Mutational analysis of a minibinder against a DUF6876 domain-containing protein

The target is a DUF6876 domain-containing protein from Chryseobacterium nematophagum.

Target sequence: MKNMFITRNLDEFLKTHGCEFLKELIACMQERVEVSVEEFQVWRLKRKHKNKYILILDDGNYNKIKTLVVTIPNCSVNKLKLYFENDTLTFPNER

Starting binder sequence: LKVEVDNEAVKFGMVIVKLIGDNGKEVDVVYPVKKNLKPGAVIVFELSLDKDFDMDLDADDKNEVTYEFKVTVTKDGKIVADVEEL

Computed backbone of the complex, before any changes:
């Protein structure tokens, strides 16, 4: 299993908002070849209702690679966009 | 509609159920599971698709879909997550 890095600001944000599970989910998805072959990943999270979310992976060129429906209890985030590149998960402005 | 369970995701603290529509489109349904599940634990997941959903789960953003999910996962007539480490 390949280690995933995360910026300090993002890790603190996920912890503060109760959605650390998102980090684990994205790490789990890297075990899938259709995900790990993408050198640049855009992960978009959107709350649909209470604890139910849609999580979309695309390649940064508006080509959707995966759509996931995710239950995340106690997460206060409504909408979030993250980049994954060079084994590192970041906010889009953290390059 | 076909349903496949990813038992290896339990090591990440989740159950992943793959839905495969008649058009070949796929969606993963993800639920966190608590660690310390006992052998024989029964977990019920609900998956209910909105009627407005046309089975194209990767349709453009114009097809906003409300999901309510209930998935019953069974093995030999009982509902389980893979809990070999409990």
């Amino acid at each position: 299993m390949k280690n995933m890095f995360i910026t300090r600001n993002l890790d603190e944000f996920l912890k503060t908002h109760g959605c650390e599970f998102l980090k684990e989910l994205i790490a789990c998805m890297q075990e899938r070849v259709e995900v790990s072959v993408e050198e640049f990943q855009v992960w978009r999270l959107k709350r649909k209702h209470k604890n139910k979310y849609i999580l979309i992976l695309d390649d940064g060129n508006y080509n959707k690679i995966k759509t996931l429906v995710v239950t995340i209890p106690n997460c206060s985030v409504n909408k979030l966009k993250l980049y994954f590149e060079n084994d590192t998960l970041t906010f889009p402005n953290e390059r | 509609l076909k349903v496949e369970v990813d038992n290896e995701a339990v090591k990440f603290g989740m159950v992943i159920v793959k839905l495969i529509g008649d058009n070949g489109k796929e969606v993963d349904v993800v639920y966190p599971v608590k660690k310390n599940l006992k052998p024989g634990a029964v977990i019920v997941f609900e998956l209910s698709l909105d009627k407005d959903f046309d089975m194209d789960l990767d349709a453009d953003d114009k097809n906003e879909v409300t999901y309510e999910f209930k998935v019953t996962v069974t093995k030999d007539g009982k509902i389980v997550a893979d809990v070999e480490e409990l």

All structures and binding outcomes described here come from prediction, and none has been measured.

1. The first round mutates the binder from D to Q at position 58. The bottom line is that predicted binding is unaffected. D58, in a loop, only grazes the target's K64, and Q58 makes no lasting contact. The negative charge seems dispensable here, and the starting design remains the baseline.

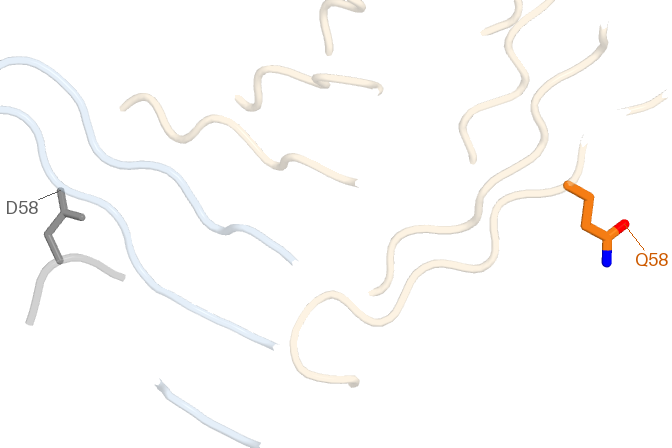
D to Q at position 58, with the old binder laid onto the new pose; close-ups show old side chains in gray, new ones in orange and target residues in blue, though none is near enough to draw here. In every panel, a dashed line is a polar contact in that particular model; the discussion ignores those that don't recur across predictions.

2. The combination of V to L at position 29, V to W at position 30 and Y to L at position 67 is likely a major setback. In the baseline, V30 in the binder's third strand lies against target F21, L25 and V70 and forms backbone hydrogen bonds with V69 and T71. Binder V29 and Y67 both meet target V69, the former only faintly. The variant cannot be placed reliably. Tryptophan may be too large for the valine's site, but the mutations cannot be judged separately.

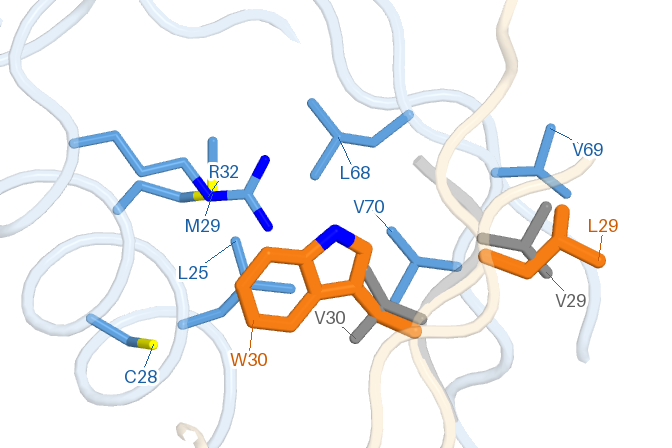
V to W at position 30 and V to L at position 29, with target L25, C28, M29, R32 and L68 to V70.

3. With A to L at position 9, the binder is predicted to hold the target more loosely. In the binder's first helix, leucine turns a glancing contact with target C28 into a full one, while binder F12 loses target E31. Although binder V29 and V30 also gain contacts, the larger side chain may disturb the seating of the helix.

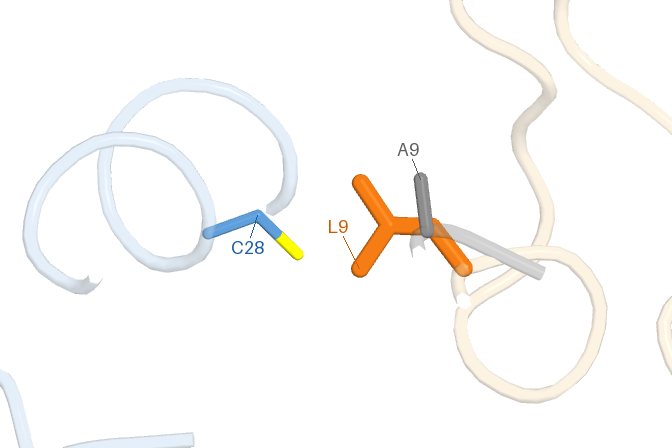
A to L at position 9, with target C28.

4. For I to M at position 16, D to W at position 28 and V to T at position 29 together, the verdict is poorer predicted binding. No dependable pose emerges. Binder I16 and V29 touch the target only lightly, whereas D28 forms salt bridges with target R32 and K66 and pairs its backbone with T67 and V69. Losing that charge is a plausible cause, though it is not tested alone.

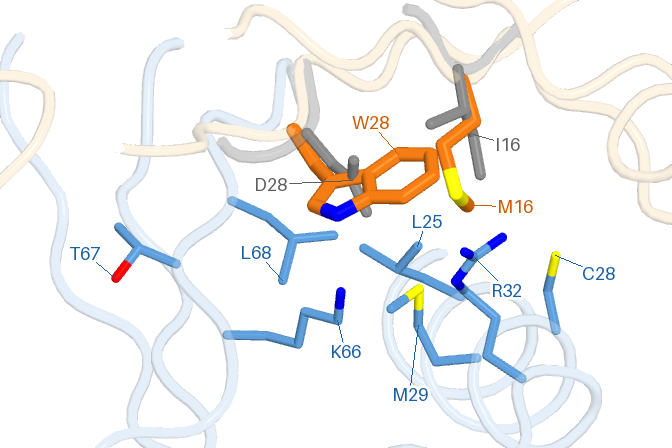
D to W at position 28 and I to M at position 16, with target L25, C28, M29, R32 and K66 to L68.

5. Mutating I to Y at position 16 is likely a setback. Isoleucine, in the binder's second strand, merely brushes target C28, M29 and R32. Tyrosine rests against M29, R32 and L68 and hydrogen-bonds to R32, but the pose moves. Binder D28 loses its salt bridge to R32, F12 and M14 lose target E31 and E24 respectively, and binder K18 approaches the like-charged target K66. The ring appears to cost more than it adds.

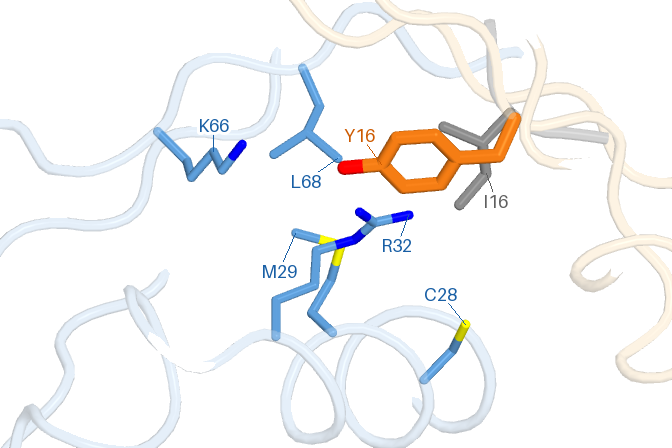
I to Y at position 16, with target C28, M29, R32, K66 and L68.

6. Given I to R at position 16, the binder is expected to bind far more loosely. Its placement becomes uncertain. Arginine would put a positive charge near target R32, and, taken with the tyrosine result, this suggests that the position suits a compact, uncharged side chain.

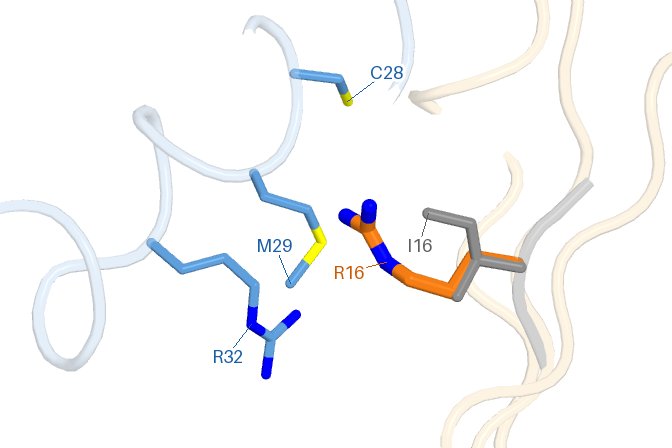
I to R at position 16, with target C28, M29 and R32.

7. The upshot of F to W at position 69 is essentially unchanged predicted binding. Binder F69, in the fifth strand, skims target K52 and V69, and tryptophan keeps no stable contact. The position seems peripheral, and the baseline stands.

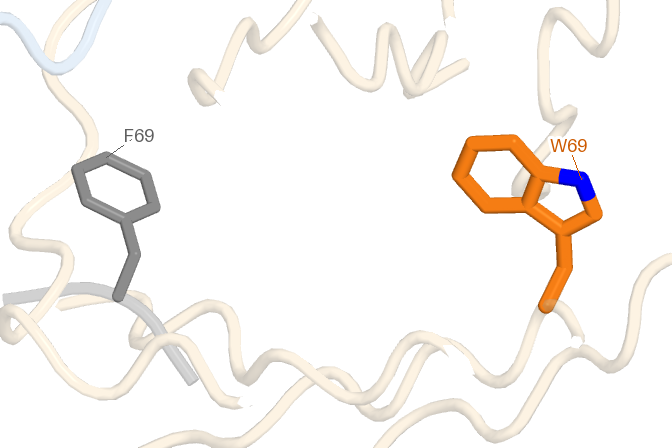
F to W at position 69, with the old binder laid onto the new pose and no target residue near enough to draw.

8. Combining V to I at position 27, V to K at position 30 and F to V at position 69 is likely a large step backward. The variant finds no trustworthy pose. Binder V27 normally lies against target T67 and L68, and isoleucine is a conservative replacement. Lysine at position 30, facing the hydrophobic target F21, L25 and V70, is the stronger suspect, although its effect is not isolated.

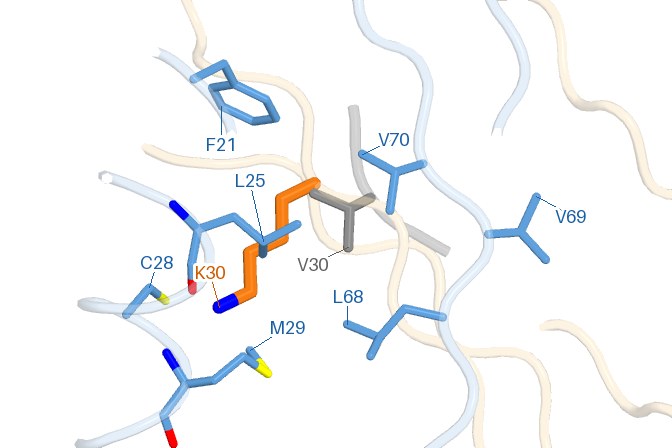
V to K at position 30, with the variant laid onto the earlier pose beside target F21, L25, C28, M29 and L68 to V70.

9. Carrying D to M at position 28, V to Y at position 30 and F to M at position 69, the binder is predicted to bind much more loosely. Again the pose is unresolved. Methionine cannot form the salt bridges of binder D28, and tyrosine may crowd the site of V30. Blame cannot be apportioned, but all the variants that alter either residue lose a reliable pose.

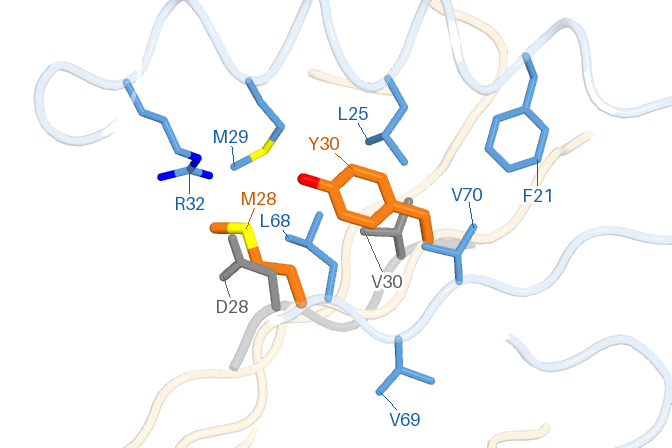
V to Y at position 30 and D to M at position 28, with target F21, L25, M29, R32 and L68 to V70.

10. Taken together, Y to H at position 31, D to E at position 60 and D to W at position 61 yield greatly improved predicted binding. Histidine keeps the tyrosine's contact with target T71 and adds a hydrogen bond to it. Binder D60 had grazed target K64, and neither E60 nor W61 holds a steady contact. Elsewhere, binder E46 gains a backbone hydrogen bond to target K52 and V30 reaches target L68, although binder K18 nears target K66. No mutation can be credited alone, and all three enter the new baseline.

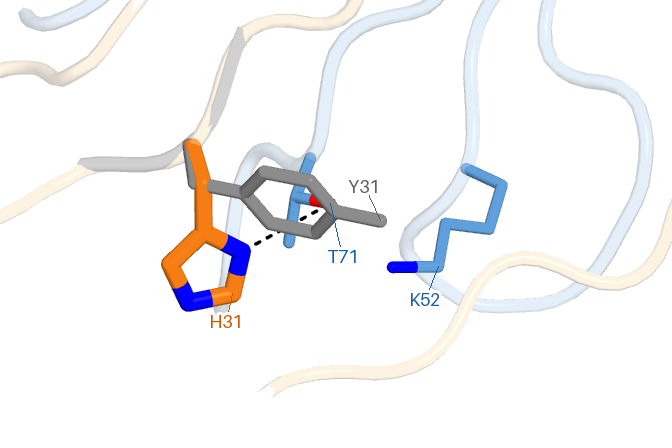
Y to H at position 31, with target K52 and T71.

11. The mutation F to I at position 12 is likely a severe setback. From the binder's helix, phenylalanine spans target A27, C28 and E31, whereas isoleucine reaches only C28. The hydrogen bond from binder H31 to target T71 also disappears. A broad ring seems necessary to cover this face of the target helix.

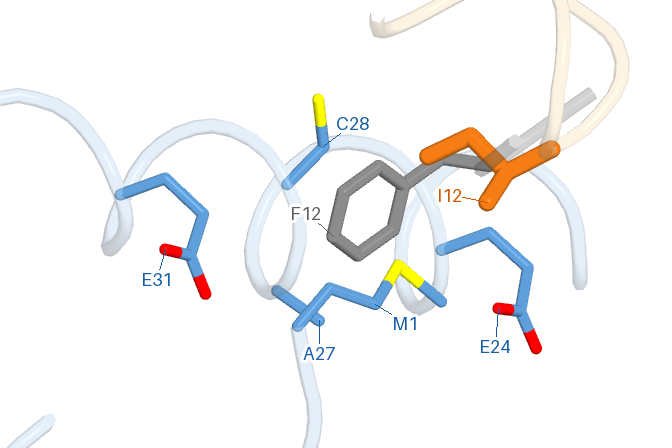
F to I at position 12, with target M1, E24, A27, C28 and E31.

12. With P to V at position 32, F to I at position 53 and D to Q at position 58, the modelled binder grips far more loosely. Valine keeps target F21 but trades the proline's packing against T71 and P73 for contact with I72 and a backbone bond to T71. Binder F53 had covered target K48, I54 and V69, while isoleucine offers only a backbone hydrogen bond to K48. Q58 drops the salt bridge that D58 makes with target K64 in this baseline. The pose shifts, pulling binder F12 off target A27 and C28 and parting binder D6 from target R32. Any of the mutations could contribute.

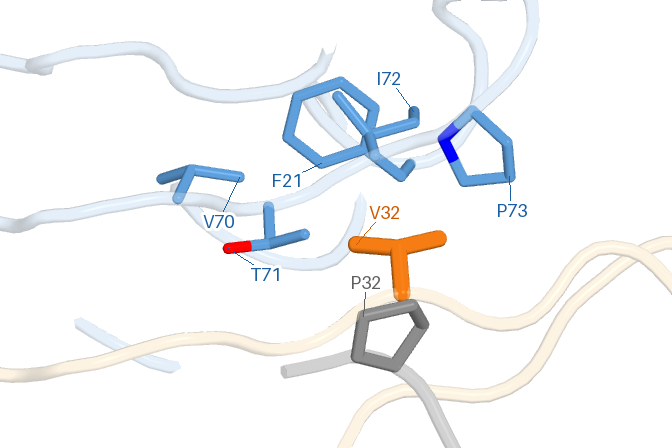
P to V at position 32, with target F21 and V70 to P73.

13. The bottom line on D to H at position 52 is much poorer predicted binding. Binder D52, in a loop, has a backbone hydrogen bond to target K48, while histidine makes no persistent contact. Binder H31, E46 and L47 also lose interactions with target T71, K52 and V69 respectively. Aspartate may shape this loop and complement the nearby target lysines.

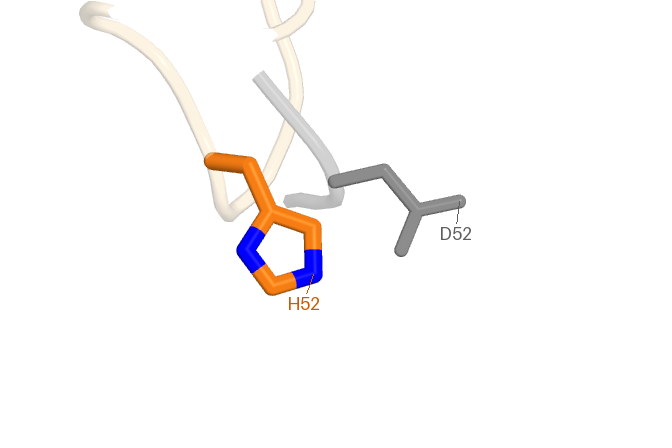
D to H at position 52, with the old binder laid onto the new pose and no target residue near enough to draw.

14. Changing P to H at position 32 is likely a substantial loss. Proline nestles among target F21, T71 and P73, and histidine retains only F21. Binder F12 and F53 also lose target E31 and I54. Since the valine variant likewise gives up P73, proline's compact, rigid ring may be what fits here.

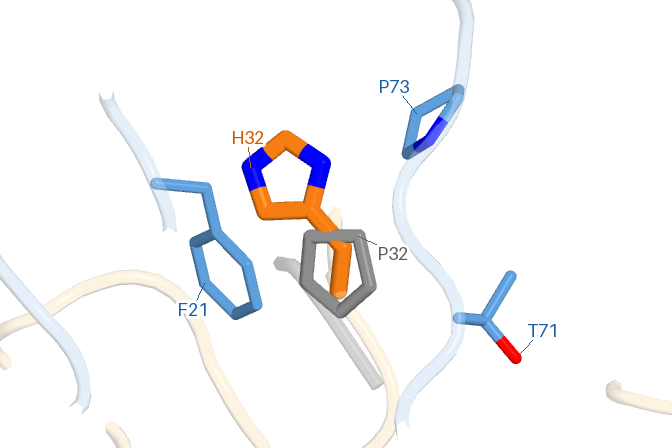
P to H at position 32, with target F21, T71 and P73.

15. Once H to R is introduced at position 31, the binder is expected to bind much more loosely. Histidine lies against target T71 and hydrogen-bonds to it, whereas arginine only brushes T71 and F21. Both tyrosine and histidine maintain the packing, so a ring may suit this position better than a long, charged chain.

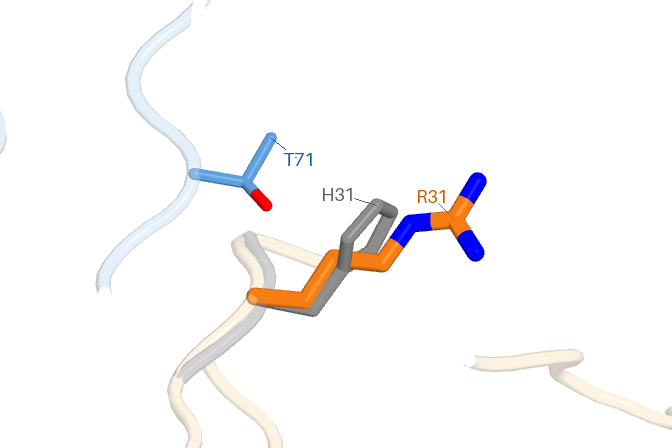
H to R at position 31, with target T71.

16. The net result of S to P at position 48 is improved predicted binding. Serine, in the binder's fourth strand, has no regular contact, and proline just reaches target K52 and V69. Binder L49 and M55 now settle against target V69 and L57 against target R44, while F53 releases target K48 and I54 and V30 releases target L68. Proline probably acts indirectly, by reshaping the neighboring backbone. The mutation joins the baseline.

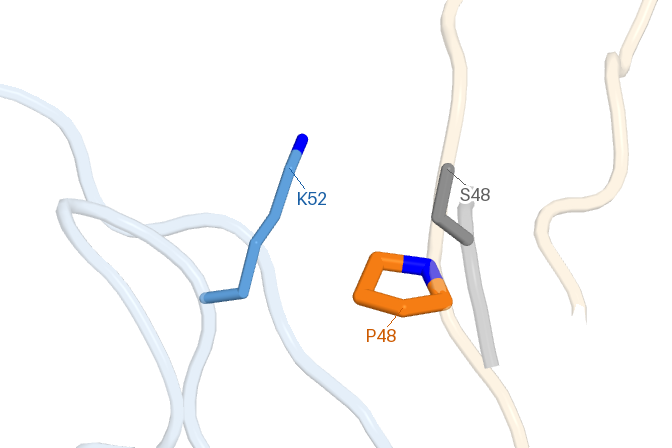
S to P at position 48, with target K52.

17. The mutation L to P at position 57 is likely a serious setback. From its loop, leucine lies against target R44, K46 and I56, but proline keeps only I56, and binder E46 loses its backbone hydrogen bond to target K52. Proline presumably lacks the reach to cover the nonpolar stems of the basic residues, and it may also distort the loop.

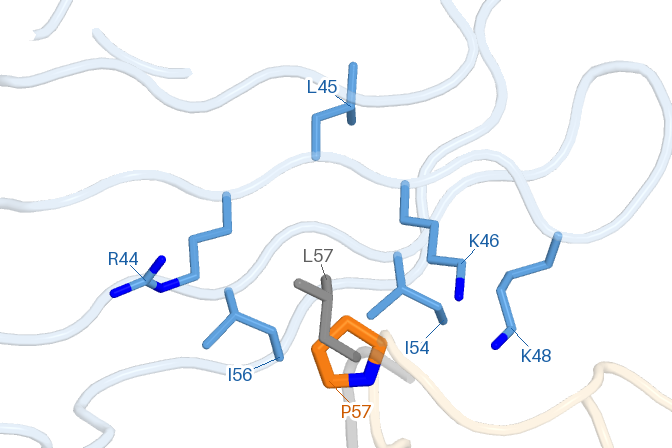
L to P at position 57, with target R44, L45, K46, K48, I54 and I56.

The best design is that of round 16, which carries Y to H at position 31, S to P at position 48, D to E at position 60 and D to W at position 61. It is predicted to bind far better than the starting design, with a confidently modelled interface.

Final binder sequence: LKVEVDNEAVKFGMVIVKLIGDNGKEVDVVHPVKKNLKPGAVIVFELPLDKDFDMDLDAEWKNEVTYEFKVTVTKDGKIVADVEEL

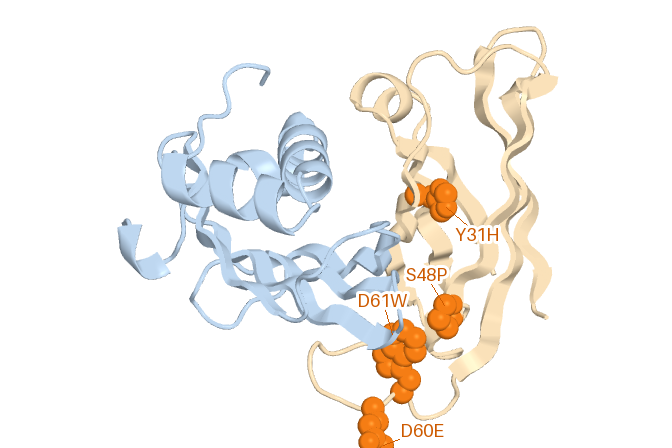
The final complex, with the target in pale blue, the binder in pale orange and side chains that differ from the start as orange spheres.

The predictions favor a binder that pairs a strand with the backbone of target T67 to T71. That strand is best served by an acidic residue at position 28 facing target K66, a small hydrophobic one at 30 against F21, L25 and V70, and proline at 32 beside P73, although the evidence at 28 and 30 comes only from combined mutations. Position 31 favors a ring against T71; the final histidine keeps this packing without the earlier hydrogen bond. The target helix is covered by an aromatic residue at binder position 12 and by M14, while binder D6 pairs with target R32.

On the other flank, the models favor proline at binder position 48, aspartate at 52, and hydrophobic side chains at 47, 49 and 55 around target V69 and at 57 against R44, K46 and I56. Binder D58 and W61 finish against target K46 and K48. The predictions disfavor added bulk at positions 9 and 16, positive charge at 16 and 31, proline at 57 and, less certainly, large or charged residues at 30. A new local contact does not appear to help when it unseats the rest of the interface.